The binder, a nanobody, covers a surface of a MoaD/ThiS family protein where largely hydrophobic strands meet loops rich in charged residues, beside the C-terminal tail. All structures and binding effects described here are computed, and none is measured.

Target sequence: MQWQVTIDDDVQKIDLPKGSTASDLVNRLKLHPDGLLVVTDEEKMRPIPLISKLPDMPIRIILVASGG

Starting binder: QVQLVESGGGSVQAGGSLRLSCAASGYTRSLYQKGWFRQAPGKEREGVAALLDLLDKIYYADSVKGRFTVSLDNAKNTVYLQMNSLKPEDTALYYCAASRKLSYRAFLESNYKYWGQGTQVTVSA

Structure prediction before any mutation:
């Protein structure tokens, strides 16, 4: 199954098994899960918990700075 | 392109209240972090309040905590700052700011790419 994933302005298409979680997506992209949000890519974005299955729709990852 | 326009400034006696508005227009979808800053004459600009809605976090400067409240109307793309129990020390030019990045350092100005022109608040003794 393929998802459209946007990180900042970079749009990618990512193939993962049906039923994959937000954590599976983050791991596939080799990102650190403790510094980001996975959200639905829609007008009113909704957070997707890392343990939750990815919905069949565009996904957005938002990086969160903890230091700086 | 994003534009931020502040309104609601004015003059008020100490103890009074004002409500500032910041209307955002343009491509606002990814403005994840919004903030209010202020600058008094001869002083550095300082953070007042910040809203990180996707993280359910709101930050206030200690000097305004309990008196000021920030809120968001997503339908209108408008951020509000309700200012109660105003003091002469609150006199400043108030700026709305926004960022396409999320940071727990909510008052770090370099994180905010978009800024309004400012609205003046004057509090008489």
């Amino acid at each position: 199954m393929q998802w459209q994933v946007t990180i900042d302005d970079d749009v990618q298409k990512i193939d993962l098994p049906k039923g994959s979680t937000a954590s599976d997506l983050v791991n596939r992209l080799k990102l650190h899960p403790d510094g980001l949000l996975v959200v639905t890519d829609e007008e009113k974005m909704r957070p997707i918990p890392l343990i939750s299955k990815l919905p069949d729709m565009p996904i957005r990852i938002i990086l969160v700075a903890s230091g700086g | 392109q994003v534009q931020l326009v502040e309104s609601g400034g004015g003059s008020v006696q100490a103890g009074g209240s004002l409500r500032l508005s910041c209307a955002a227009s343009g491509y606002t979808r990814s403005l994840y972090q919004k903030g209010w800053f202020r600058q008094a004459p001869g002083k550095e600009r300082e953070g007042v309040a910040a809203l990180l809605d996707l993280l359910d976090k709101i930050y206030y400067a200690d000097s305004v905590k309990g008196r000021f409240t920030v809120s968001l109307d997503n339908a209108k793309n408008t951020v509000y700052l309700q200012m109660n129990s105003l003091k002469p020390e609150d006199t400043a030019l108030y700026y709305c700011a926004a960022s396409r990045k999320l940071s727990y350092r909510a008052f770090l100005e370099s994180n905010y790419k978009y800024w309004g022109q400012g609205t003046q608040v004057t509090v008489s003794a």

Numbering runs sequentially along each chain, with no antibody scheme. Target L37, V39, M45, I62 and V64 form a nonpolar patch, bordered by D9, D41, K44 and R60. Each variant is built on and compared with the reference, the best design so far, which is initially the starting binder.

## Variant 1

Upon swapping L to K at position 102 and R to N at position 105, the complex is predicted to form far less readily. In the reference CDR3, L102 lies against target I62 and V64, and R105 against target G68. The variant cannot be placed reliably. Charge on the nonpolar patch is a plausible cause, but the swaps are not separated.

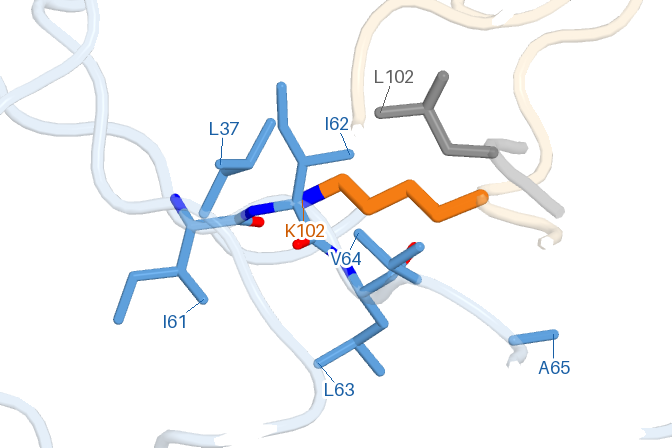
L to K at position 102, overlaid on the reference pose near target I62 and V64, with the old side chain gray, the new orange and target residues blue. Throughout, dashed lines are the polar contacts of just the one model drawn; the text follows the consensus of the predictions, so the two can differ.

## Variant 2

Y to F at position 32 and R to G at position 105, when placed in the reference, shift predicted binding unfavorably. Y32 in CDR1 originally rests on target M45 and I62. With no dependable model of the new complex, neither the missing hydroxyl nor the flexible glycine can be singled out.

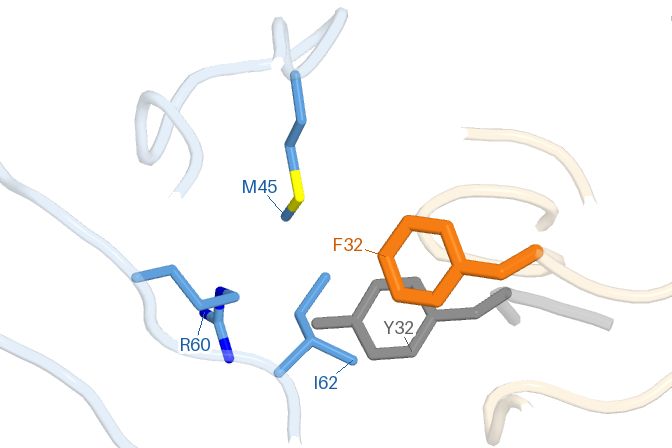
Y to F at position 32, with target M45, R60 and I62.

## Variant 3

As a result of L to V at position 54, predicted affinity increases greatly. In CDR2, leucine touches target M45, whereas valine also meets P47 and I62. Binder S30 gains hydrogen bonds to target D9 and R60, and binder Y32 to R60, while binder Y104 leaves target V64. The smaller side chain may let CDR1 and CDR2 settle closer. This variant becomes the reference.

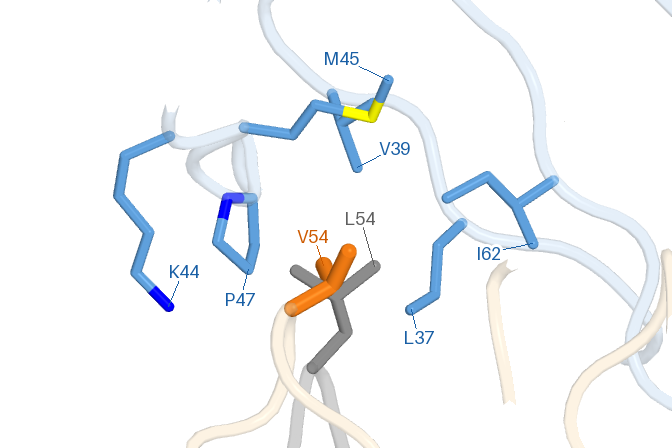
L to V at position 54, with target M45, P47 and I62.

## Variant 4

Following L to I at position 102, the modelled complex is about equally stable. Isoleucine keeps the contact with target I62 and the backbone hydrogen bonds to L63 and A65, but loses L37. A similar hydrophobic side chain apparently suffices, and the reference retains leucine.

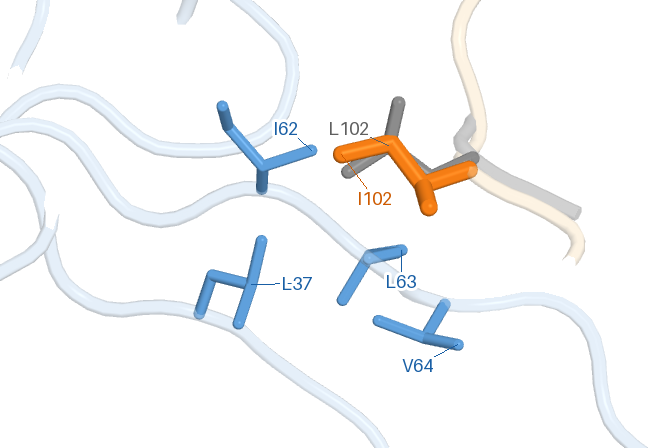
L to I at position 102, with target L37, I62 and L63.

## Variant 5

Once Y to H at position 32 is introduced, the predicted interaction weakens. Histidine still touches target M45 and I62 but lacks tyrosine's packing and hydrogen bond with target R60, and binder S30 also loses its bond to R60. The shorter side chain probably cannot support this polar network.

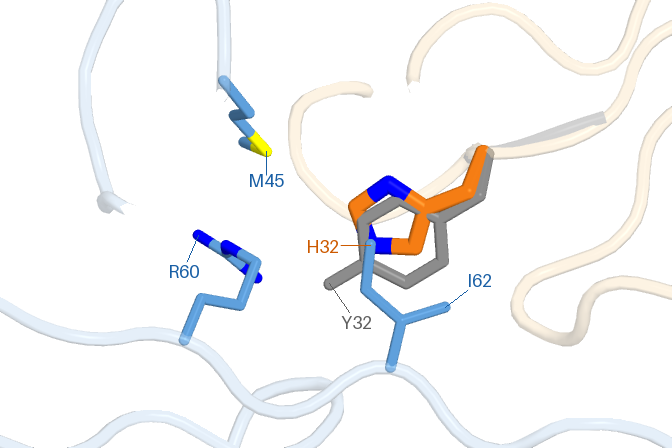
Y to H at position 32, with target M45, R60 and I62.

## Variant 6

Upon swapping L to R at position 102, the complex is expected to form far less readily. Leucine sits against target L37 and I62, while the arginine variant has no reliable placement. As with lysine earlier, the likely difficulty is burying a charge among nonpolar side chains.

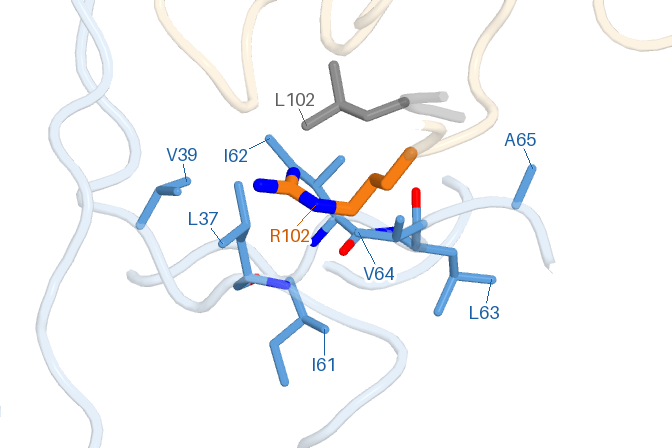
L to R at position 102, overlaid on the reference pose near target L37 and I62.

## Variant 7

S to D at position 30, when placed in the reference, shifts computed binding unfavorably. This CDR1 serine hydrogen-bonds to target D9 and R60. Aspartate loses those bonds and brings its negative charge close to D9, which probably repels it.

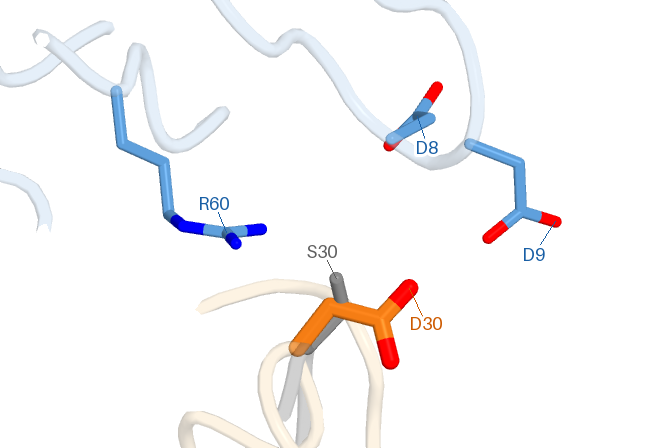
S to D at position 30, with target D8, D9 and R60.

## Variant 8

With Y to F at position 104, predicted affinity roughly holds. The CDR3 tyrosine lies against target G68 and shares a backbone hydrogen bond with it, whereas phenylalanine only grazes target V64. This contact with the tail therefore seems to contribute little. The swap is not kept.

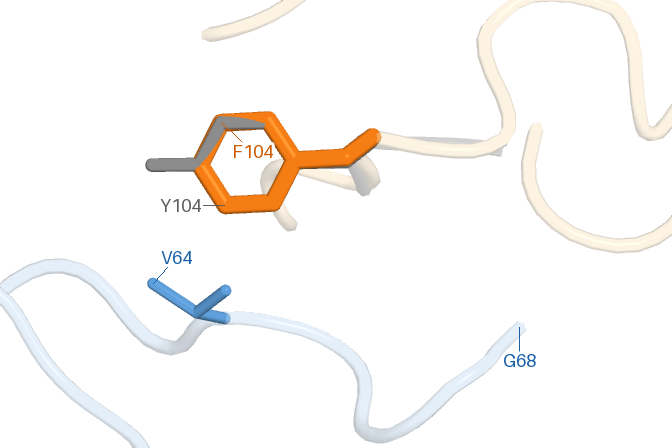
Y to F at position 104, with target V64 and G68.

## Variant 9

Following R to Q at position 105, the modelled complex is about as stable as before. Arginine lies along target G67 and G68, while glutamine touches G67 and hydrogen-bonds to its backbone. The positive charge appears dispensable, though the reference keeps it.

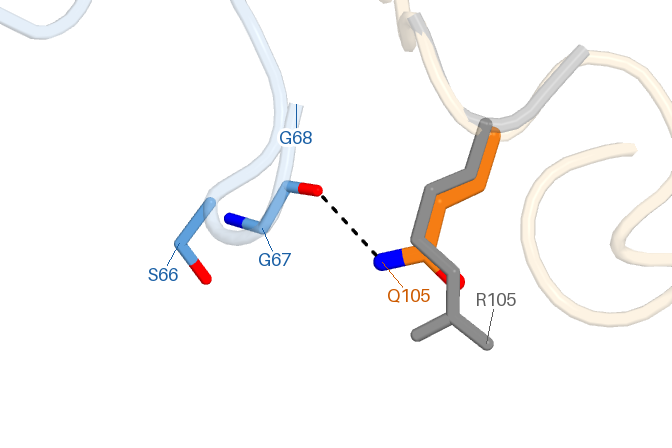
R to Q at position 105, with target S66, G67 and G68.

## Variant 10

Once S to H at position 30 is introduced, the predicted interaction weakens sharply. No trustworthy arrangement of the complex emerges. The ring may be too large for the space where serine bridges target D9 and R60.

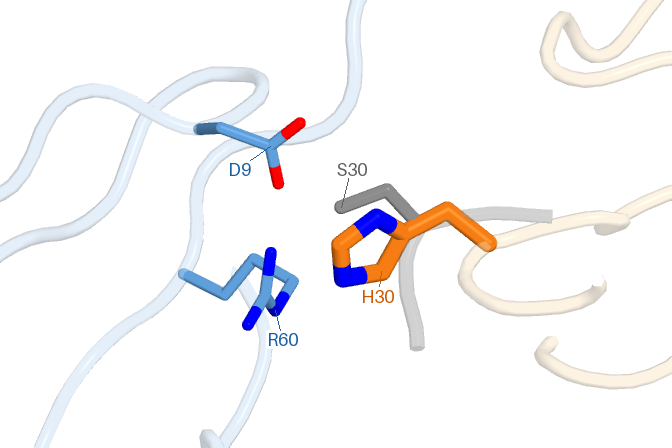
S to H at position 30, with target D9 and R60.

## Variant 11

Upon swapping S to T at position 30, the complex is predicted to form less readily. Threonine retains a hydroxyl yet only brushes target D9 and R60, without serine's hydrogen bonds. The salt bridge from binder R100 to D9 also disappears. The added methyl group may keep the hydroxyl out of alignment.

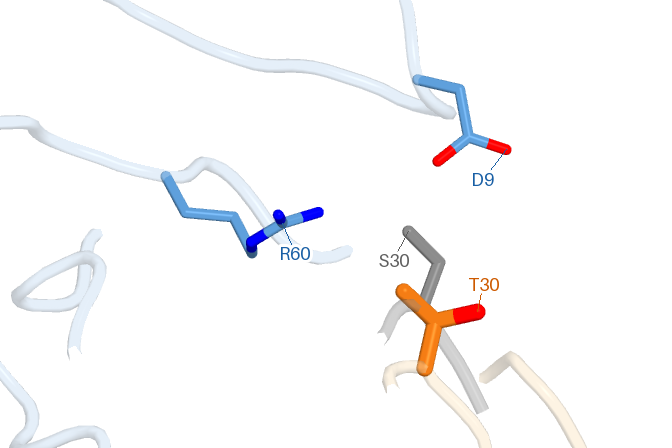
S to T at position 30, with target D9 and R60.

## Variant 12

R to D at position 29, when placed in the reference, shifts predicted binding very unfavorably. Despite lying near the positive target R60, this CDR1 arginine forms a salt bridge with target D41, bonds to the E42 backbone and rests on M45. The variant's binding geometry is uncertain, but a short acidic side chain would plausibly forfeit these contacts and repel the acidic loop.

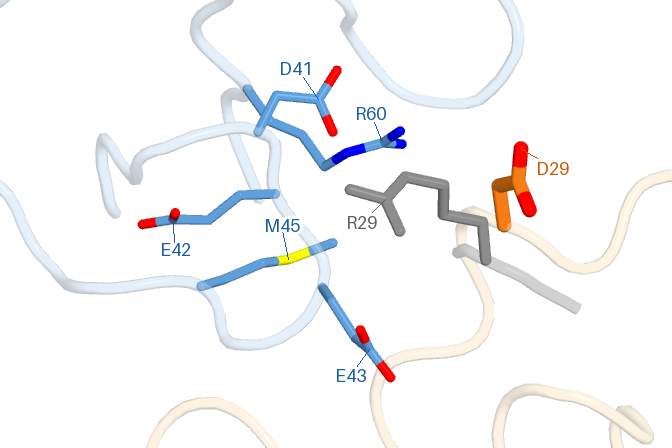
R to D at position 29, with target D41, E42, M45 and R60.

## Variant 13

As a result of R to K at position 100, computed affinity increases. Either side chain at this CDR3 position forms a salt bridge with target D9, and binder Y104 moves from target G68 to V64. These contacts do not clearly explain the gain. The variant becomes the reference, carrying V54 and K100.

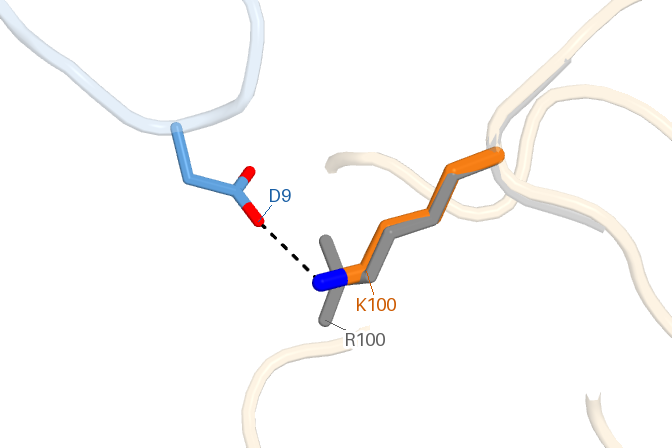
R to K at position 100, with target D9.

## Variant 14

Following Y to H at position 32, now alongside binder K100, the modelled complex is less stable. Histidine again keeps target M45 and I62 and loses R60. This time binder S30 retains its bond to R60, suggesting that tyrosine's own contact with that arginine matters.

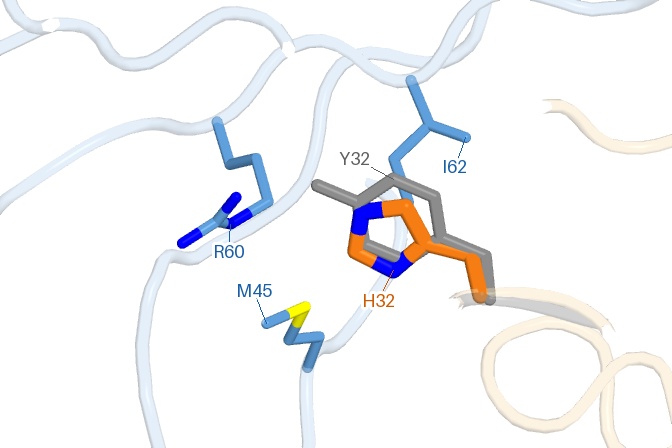
Y to H at position 32, with target M45, R60 and I62.

## Variant 15

Once L to F at position 102 and N to M at position 111 are introduced, the predicted interaction strengthens. Phenylalanine preserves leucine's backbone hydrogen bonds and its contacts with target L37 and I62, and extends the packing to L36, L63 and V64. Also in CDR3, methionine rests against target A65, which asparagine scarcely reaches.

Nearby, binder V54 trades target P47 and I62 for V39, binder L55 picks up P47, and binder K101 replaces Y104 against target V64. Broader nonpolar coverage is the likely benefit, although neither swap can be credited alone. Both enter the reference.

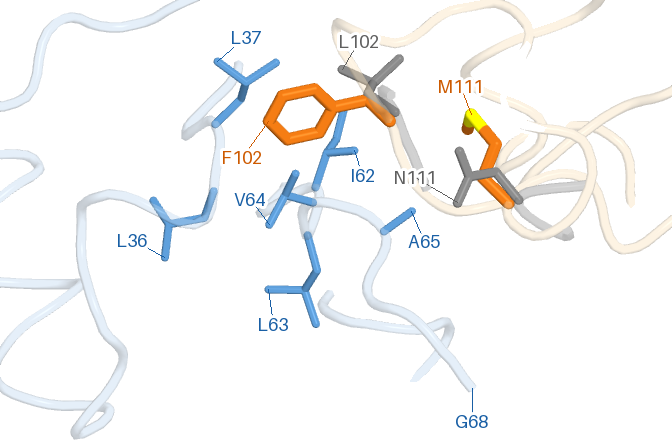
L to F at position 102 and N to M at position 111, with target L36, L37 and I62 through A65.

## Variant 16

Upon swapping V to Y at position 54, the complex is expected to form far less readily. Valine fits against target V39, M45 and R46, while the tyrosine variant cannot be positioned with confidence. Together with valine's advantage over leucine, this suggests a site with little room.

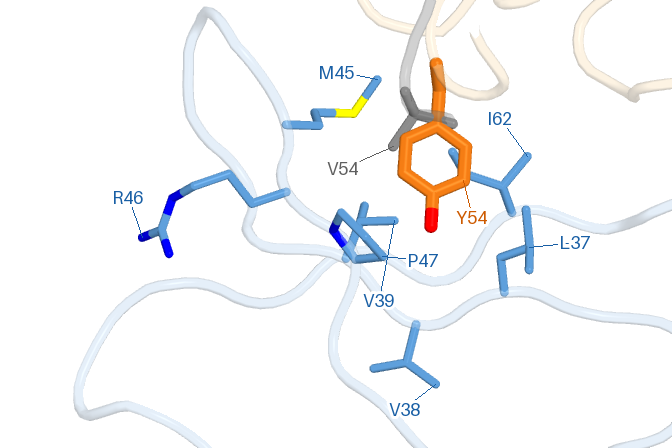
V to Y at position 54, with target V39, M45, R46 and P47.

## Variant 17

S to V at position 30, when placed in the reference, shifts modelled binding unfavorably. Valine has no hydroxyl to bond with target D9 and R60 and only skims them, and binder Y27 loses contact with D9. All the swaps tried here point to a need for a small, neutral, hydrogen-bonding side chain.

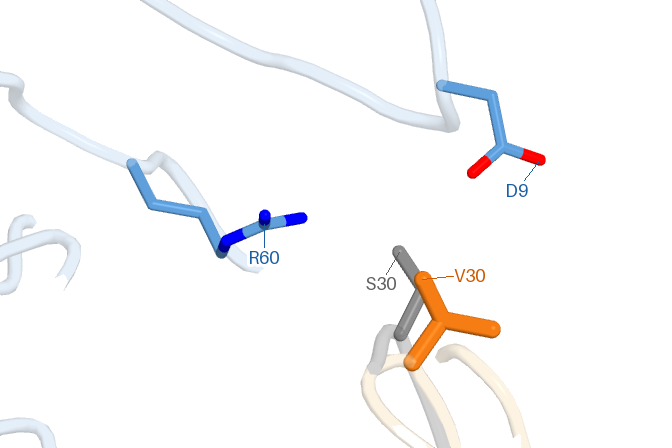
S to V at position 30, with target D9 and R60.

## The resulting design and the target's preferences

The best design overall is variant 15, predicted to bind far better than the starting binder. It carries L to V at position 54, R to K at position 100, L to F at position 102 and N to M at position 111.

Final binder: QVQLVESGGGSVQAGGSLRLSCAASGYTRSLYQKGWFRQAPGKEREGVAALLDVLDKIYYADSVKGRFTVSLDNAKNTVYLQMNSLKPEDTALYYCAASKKFSYRAFLESMYKYWGQGTQVTVSA

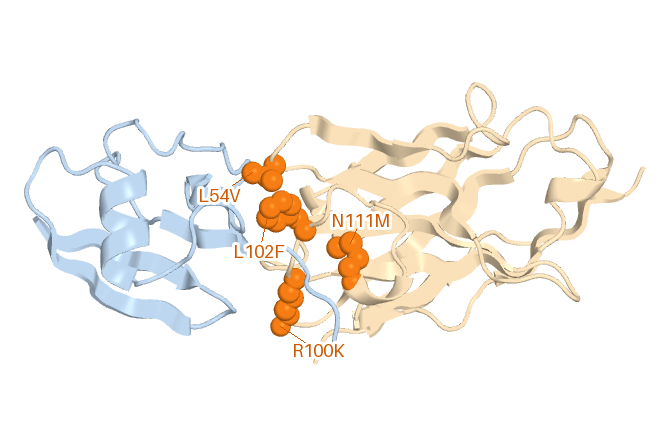
The final complex, with the target pale blue, the binder pale orange and side chains that differ from the start as orange spheres.

The predictions favor a binder that fits the target's nonpolar patch closely. Binder position 54 suits a compact hydrophobic residue, with valine the best tried. Position 102 suits a larger one whose backbone pairs with target L63 and A65. Leucine and isoleucine serve similarly there, and phenylalanine combined with binder M111 does better.

Around the patch, the predictions favor specific polar partners on the binder: S30 between target D9 and R60, Y32 reaching R60, R29 facing target D41, and lysine over arginine at position 100 beside D9. Binder positions 104 and 105, near the tail, tolerate the conservative swaps tried singly. The changes to avoid are positive charge at 102, negative charge at 29, bulk at 54, histidine at 32, and larger, charged or nonpolar replacements for the serine at 30.